# Designing a minibinder for an aspartate/glutamate racemase family protein

The target is an aspartate/glutamate racemase family protein from Comamonadaceae.

Target sequence: MHILLLNPNTHAQTTTMMVRLVQQQLPAGWQVCGVTASDGVPLITNEAELEAAAAPVQSCWAQALQSPGVRWDGVILACFADPAIAWLRKATGIPCVGIGEAALRAASAGQRRFGIATTTPQLDAPMRAMVQRLGLEDLYTGARYTAGSPLHLVAQADALNQQLYQAVQHCVADDGAQAVVIGGGPLGQAAQTLAAHTSTPLIAPLTAAAQWMQHTLTSS

Starting minibinder: GLLANFSPEQLEEFAELVQNFMSGLGIPEDVDPDLAEAFEEIVDSGDYSEEDEDLFEDAWEAWKASQ

Folding the sequences together gives this model.
């Protein structure tokens, strides 16, 4: 199986980390290859920015088609807002999954209530819009955000994880969440670390997308 | 410190870099290379001055207010 991980953002190191995380979740012998946009949008907070992010998704797919001797079996769109996912499904004709939809559907499995623990308050409206588009608003308990200085959180490796864990605890204790999504691509690795400290299901978006892809490609 | 020579406008752009990094978006190629260098130094070393923290906090609040 050849899986394309499509990063419509511009940071190649982030793509490399995401590819590693997805490969860890897939069977031995599956190949995960990343493509990073050369031009992208820095943050998607509204519909205009979501529409603008279609161009880097389209450009990444065009680049992937230039890979000699590779036939893609599936595509993981590694942006939580799932920009241009409908276009990507139509253009590729193969299984495609966005990490945002994969996370929200995994979190709501069995009709359980779920929250989101993340770092990005500006994404509250786009996240609510995605929940609504998926018909999950009755199960969504809301988002909780990391507290404290963002500068300290990025400079100190354990500080971000400690604040994400506190946000998870608020989702559960205060909001009644039965599962919690850890938002953002690099935060998928944080979910693995945090899982050792709680019995609450933690949903990593990259893990959910990889699991969806494996199920879809092996359940024919 | 690392942030002392940036304008208020550049510091708001730096605040956006911090937000994008925490969200897993990375550092865009079209960002001011001096801002990217300062950000990468803070992330790689884990060090920043009290002056850098104060400058960042002011820029962070200004950037949030402009959203």
């Amino acid at each position: 199986m050849h899986i394309l991980l499509l990063n419509p953002n511009t940071h190649a190191q982030t793509t490399t980390m995401m590819v590693r995380l997805v490969q860890q979740q897939l069977p031995a012998g599956w190949q995960v290859c990343g493509v990073t946009a050369s031009d992208g949008v820095p943050l998607i907070t509204n519909e205009a920015e979501l529409e603008a992010a279609a161009a880097p998704v389209q450009s990444c797919w065009a680049q992937a088609l230039q890979s000699p001797g590779v036939r893609w079996d599936g595509v993981i769109l590694a942006c939580f807002a799932d920009p241009a996912i409908a276009w990507l499904r139509k253009a590729t004709g193969i299984p495609c999954v966005g990490i945002g939809e994969a996370a929200l559907r995994a979190a709501s499995a069995g009709q359980r209530r779920f929250g989101i623990a993340t770092t990005t308050p500006q994404l509250d409206a786009p996240m609510r819009a995605m929940v609504q588009r998926l018909g999950l608003e009755d199960l969504y308990t809301g988002a909780r955000y990391t507290a404290g200085s963002p500068l300290h959180l990025v400079a100190q490796a354990d500080a971000l994880n400690q604040q994400l864990y506190q946000a998870v605890q608020h989702c559960v204790a205060d909001d009644g969440a039965q599962a919690v999504v850890i938002g953002g691509g690099p935060l998928g690795q944080a979910a693995q670390t945090l899982a050792a400290h709680t019995s609450t299901p933690l949903i990593a978006p990259l893990t959910a997308a990889a699991q969806w892809m494996q199920h879809t490609l092996t359940s024919s | 410190g690392l942030l002392a020579n940036f304008s208020p406008e550049q510091l708001e752009e730096f605040a956006e870099l911090v937000q994008n990094f925490m969200s897993g978006l990375g550092i865009p190629e079209d960002v001011d290379p001096d801002l990217a260098e300062a950000f990468e130094e803070i992330v790689d070393s884990g060090d920043y001055s009290e002056e850098d923290e104060d400058l960042f906090e002011d820029a962070w609040e200004a950037w949030k207010a402009s959203q």

Every structure and binding outcome here is a computed prediction, not a laboratory measurement.

## Round 1: I27V/E53P

With I27V/E53P in place, predicted binding is far weaker than for the starting design. The binder's loop residue I27 originally rests against target H11, while E53 in helix 3 grazes target S149 and L151. The variant has no reliable pose. Proline may disrupt the helix, but the two changes cannot be separated.

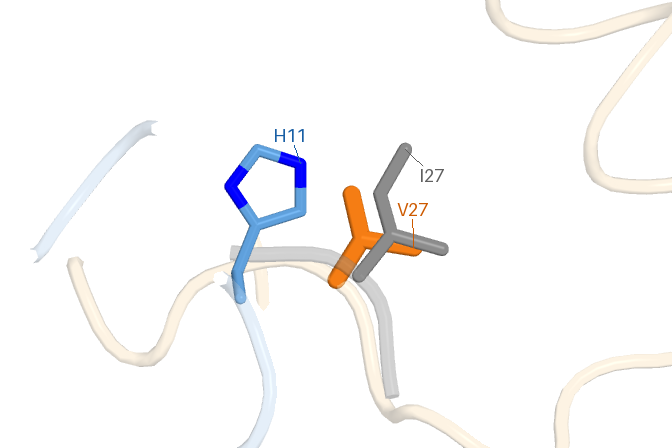
I27V laid onto the earlier pose beside target H11, with the old side chain gray, the new one orange and the target blue. Here and below, any dashes link polar atoms that lie close in one sampled model; the discussion ignores those that don't recur across predictions.

## Round 2: S45T

Relative to the starting design, S45T strengthens the predicted association and becomes the current lead. Neither serine nor threonine at this helix 2 position keeps steady contact with the target, so the contacts don't explain the gain.

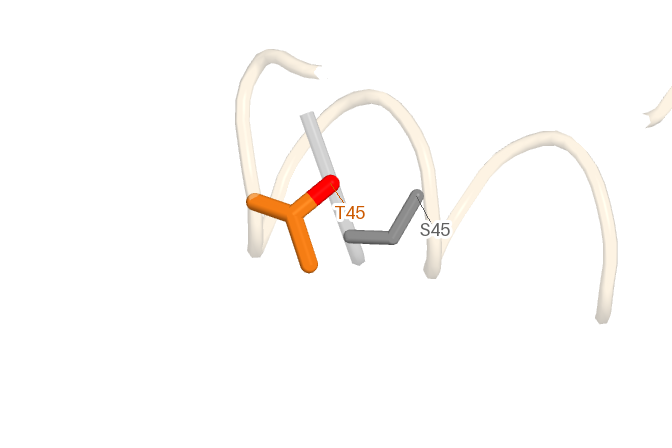
S45T, with no target residue close enough to draw.

## Round 3: E29I/Y48L

Predicted binding drops after E29I/Y48L. Both are loop positions. Where E29 only brushes the target, isoleucine settles against its T10, A37 and G40. Leucine at 48 keeps target L151 and A155 but loses H152, and binder S23 loses its hydrogen bond to target T120. The losses may outweigh the new packing.

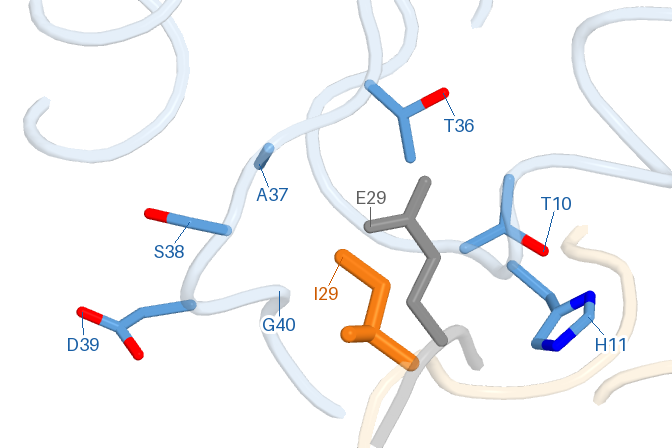
E29I, with the old binder laid onto the new pose, near target T10, A37 and G40.

## Round 4: L25P/D52E

Modelled binding for L25P/D52E looks far weaker than for the current lead, and no dependable pose emerges. In the lead, loop residue L25 packs against target L43 and makes a backbone hydrogen bond to target T14; D52 in helix 3 merely skims target L151. Proline's constrained backbone could distort the loop, though it isn't tested alone.

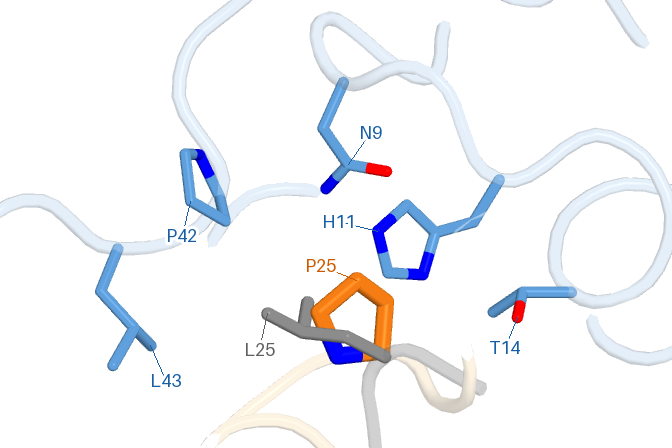
L25P laid onto the earlier pose, near target T14 and L43.

## Round 5: Y48S

With Y48S alone, binding is predicted to be far weaker than the lead's. Tyrosine spans target L151, H152 and A155, whereas serine reaches only L151. Binder E53 gains a hydrogen bond to target S149, but that apparently cannot replace a broad ring covering this helix.

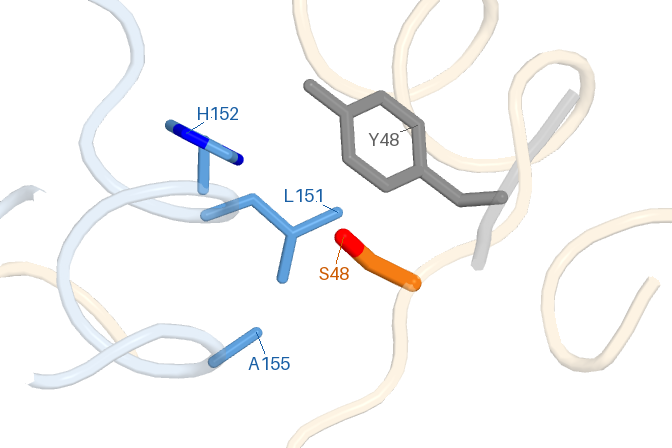
Y48S beside target L151, H152 and A155.

## Round 6: Y48W/K64N

Relative to the lead, Y48W/K64N greatly weakens the computed association. Tryptophan meets the same target residues as tyrosine, and position 64 in helix 3 goes from grazing target Q122 to lying against T120. However, the pose shifts, and binder M22 loses its backbone hydrogen bond to target T119. Either change could be responsible.

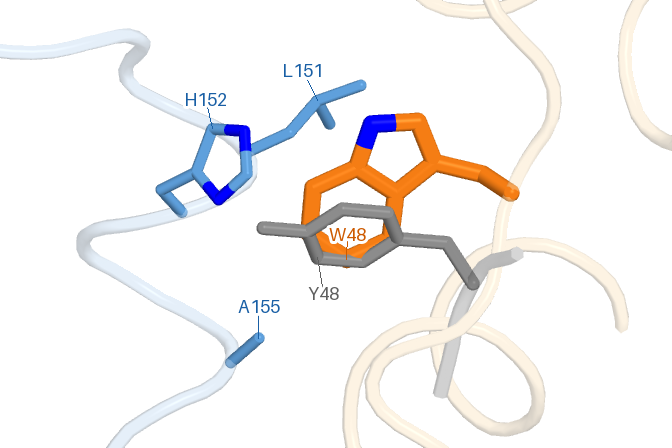
Y48W beside target L151, H152 and A155.

## Round 7: M22W

Predicted binding falls sharply after M22W. The methionine, in helix 1, nestles among target T119, P150, L153 and V154, with backbone hydrogen bonds to target T119 and G185. Tryptophan leaves no trustworthy pose, suggesting that this largely hydrophobic pocket cannot take such a bulky ring.

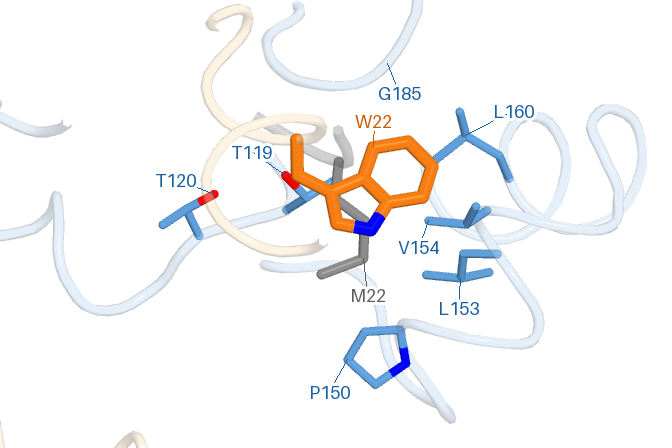
M22W among target T119, P150, L153, V154 and G185.

## Round 8: E16D

The E16D variant appears weaker than the lead in predicted binding. Glutamate in helix 1 just reaches target P42, while the shorter aspartate makes no lasting contact. So marginal a contact explains little; aspartate's poorer fit in helices may matter more.

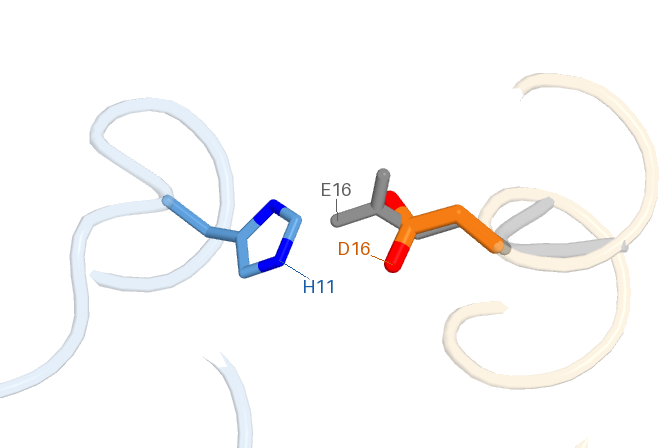
E16D, with the old binder laid onto the new pose, near target H11.

## Round 9: F21V/F56M

With F21V/F56M, expected binding is weaker than the lead's. Valine in helix 1 gives up F21's contact with target V154, while methionine in helix 3 retains F56's partners, target P150 and L151. Binder I42 and W60 also lose their packing against the target, so one or both phenylalanines may help position other side chains.

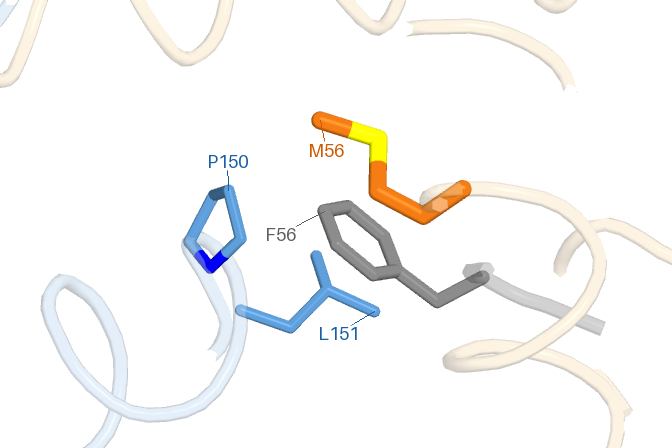
F56M beside target P150 and L151.

## Round 10: M22S/K64S

Compared with the lead, M22S/K64S severely weakens the modelled association, leaving no reliable pose. Binder K64 only brushes target Q122, whereas M22 fills the pocket by target P150 and L153. A small polar serine in that pocket is the likelier cause, although neither change is isolated.

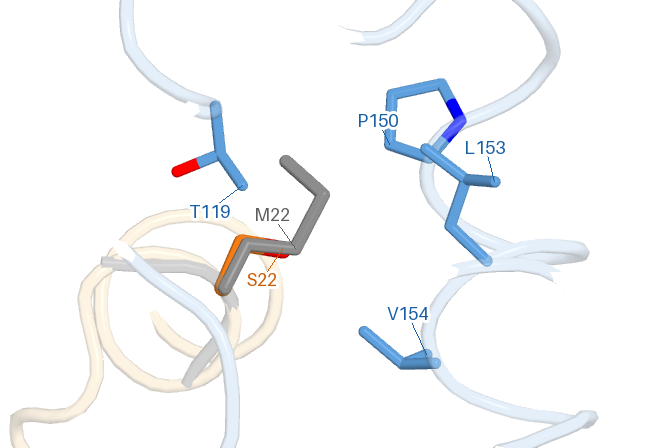
M22S laid onto the earlier pose, among target T119, P150, L153 and V154.

## Round 11: I42M/Y48S

Computed binding is much reduced after I42M/Y48S. In the lead, I42 in helix 2 and Y48 both cover target L151 and A155, and Y48 also reaches H152. Each replacement keeps only L151. Y48S alone already causes a large predicted loss, and I42M does not rescue it.

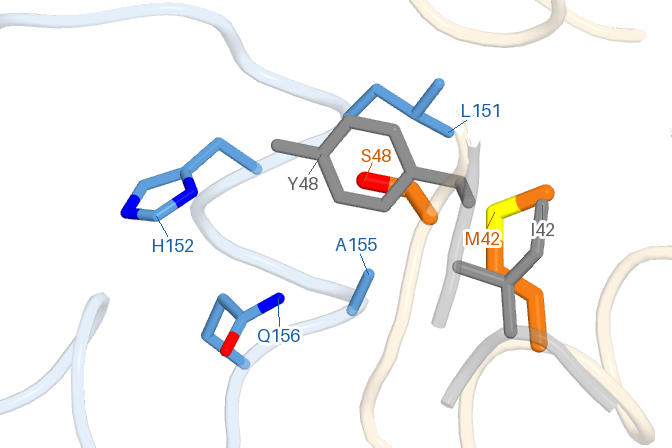
Y48S and I42M near target L151, H152, A155 and Q156.

## Round 12: M22L/I27P

With M22L/I27P in place, predicted binding is far stronger, and this variant, still carrying S45T, becomes the current lead. Leucine preserves methionine's pocket contacts and backbone hydrogen bonds, and additionally reaches target L160. Proline sits against target H11, which I27 only grazes in the previous lead.

Branched leucine may fill the pocket more snugly, and proline may steady the loop, but their contributions cannot be separated. The gain comes even though binder E29 now lies near target D39, another negative charge.

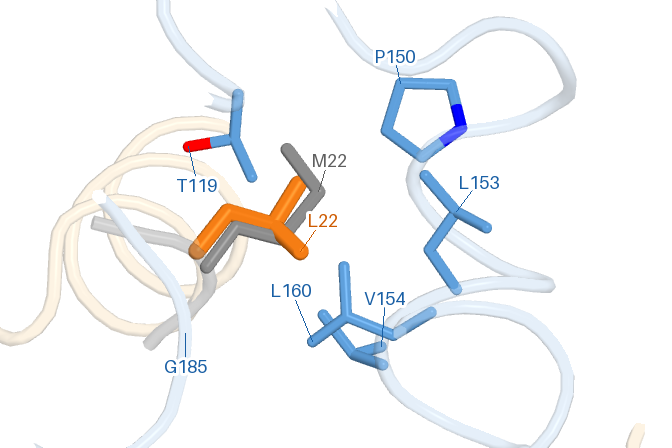
M22L among target T119, P150, L153, V154, L160 and G185.

## Round 13: S23Q/L25Y

Relative to the new lead, S23Q/L25Y weakens the predicted association. Glutamine in helix 1 trades serine's hydrogen bond with target T120 for glancing contacts. Position 25 swaps target L43 for H11 and T14. Binder G26 gains backbone hydrogen bonds to those two residues, but P27 loses target H11, suggesting an unhelpful loop rearrangement.

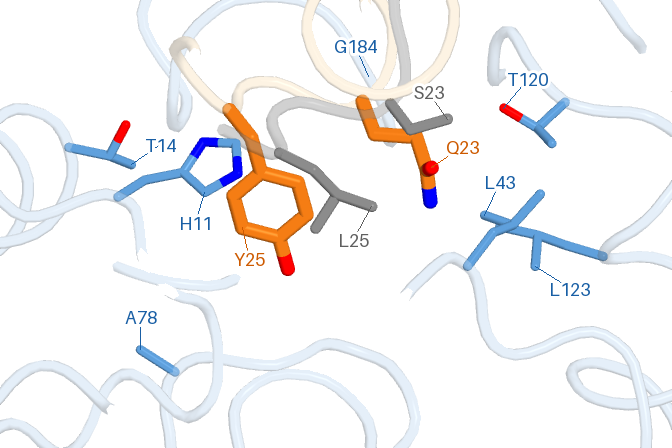
S23Q and L25Y near target H11, T14, L43 and T120.

## Round 14: S23Q

Modelled binding also declines after S23Q alone. The hydrogen bond to target T120 disappears again, binder L25 leaves target L43, and binder G46 loses its backbone hydrogen bond to target Q156. Short serine seems to place its hydroxyl where the longer glutamine cannot settle.

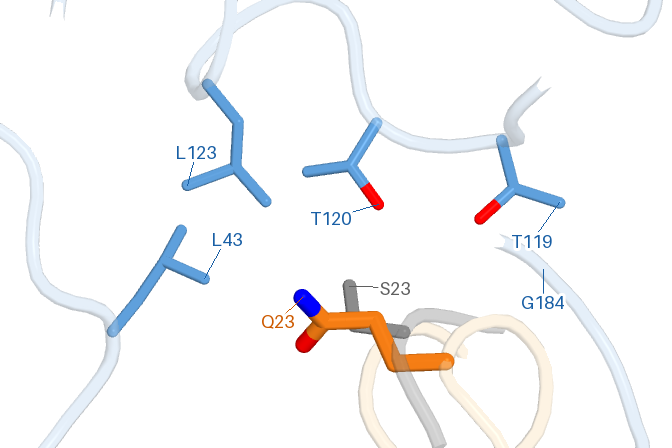
S23Q near target L43, T119 and T120.

## Round 15: F21Q

Predicted binding strength for F21Q looks lower than the lead's. Glutamine still touches target V154, but a polar amide is probably a poorer partner for valine than phenylalanine is. Binder F39 also loses V154, and binder L25 and G46 lose target L43 and Q156, respectively.

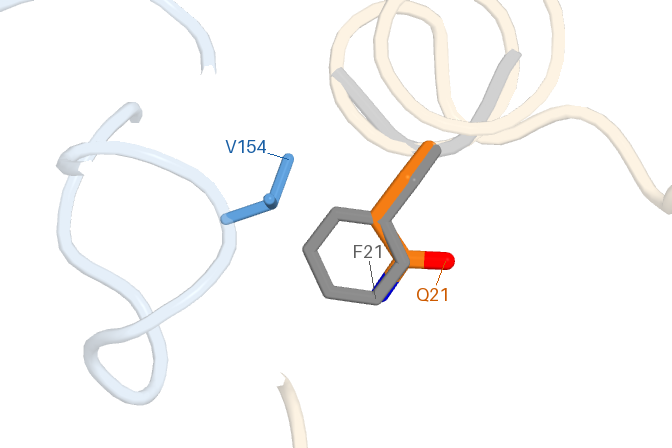
F21Q, with the old binder laid onto the new pose, beside target V154.

## Round 16: N20F

With N20F, computed binding is far weaker than the lead's. Asparagine in helix 1 has no stable target contact, while phenylalanine lies against target H11, P42 and L43. Binder P27 even gains a backbone hydrogen bond to H11. These contacts don't explain the loss: touching more of the target need not help.

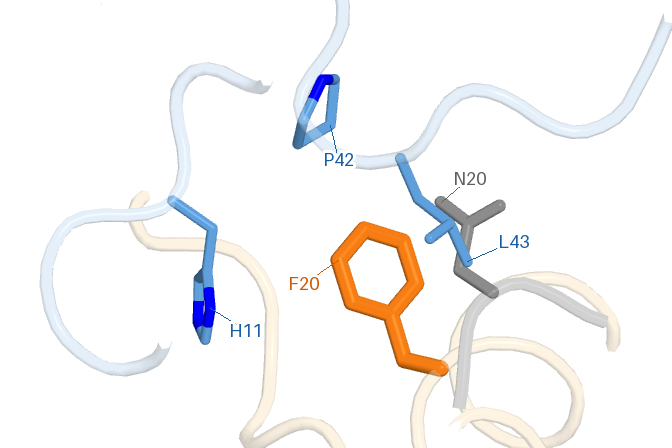
N20F beside target H11, P42 and L43.

## Round 17: E12V

Against the lead, E12V weakens the predicted association. Neither residue at this helix 1 position steadily touches the target, so the contacts offer no explanation. Valine's low helix propensity is one possibility.

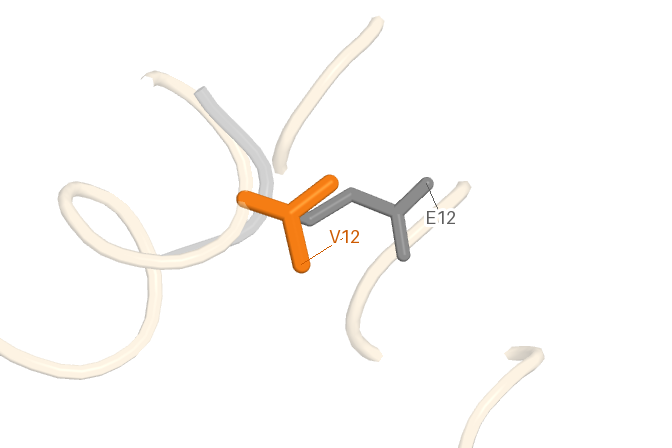
E12V, with no target residue close enough to draw.

## The overall best: M22L/I27P/S45T

The best design comes from round 12. It is predicted to bind far better than the start, with a confidently modelled interface.

Final sequence: GLLANFSPEQLEEFAELVQNFLSGLGPPEDVDPDLAEAFEEIVDTGDYSEEDEDLFEDAWEAWKASQ

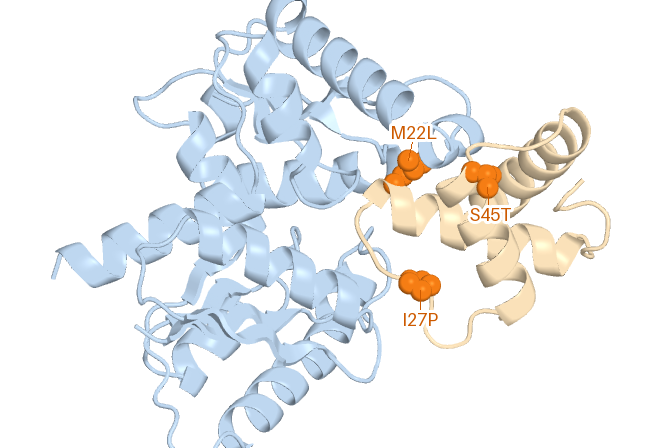
The whole final complex, with the target pale blue, the binder pale orange and changed side chains as orange spheres.

## What this target wants

The predictions favor hydrophobic coverage of the target helix from P150 to A155. Binder F14, V18, F21, F39, I42, Y48, F56 and W60 supply it, while position 22 fills the adjoining pocket. A medium-sized nonpolar residue suits that pocket, with leucine, paired with loop proline at 27, faring best. Phenylalanine is preferred at 21, and tyrosine at 48, where it also hydrogen bonds to target H152.

Around this patch, the favored design keeps polar Q19 and small S23 bonding to target T120, and nonpolar L25 against target L43. Backbone hydrogen bonds link binder L22 to target T119 and G185, binder G26 to target N9, and binder G46 to target Q156. Threonine is favored at 45 without any steady contact.

The predictions argue against tryptophan at 22, serine at 48, glutamine at 21 or 23, and phenylalanine at 20. Serine at 22 and proline at 25 or 53 are suspect too, though seen only in paired changes. Even E12 and E16, with little or no target contact, are predicted to do better than the replacements tried.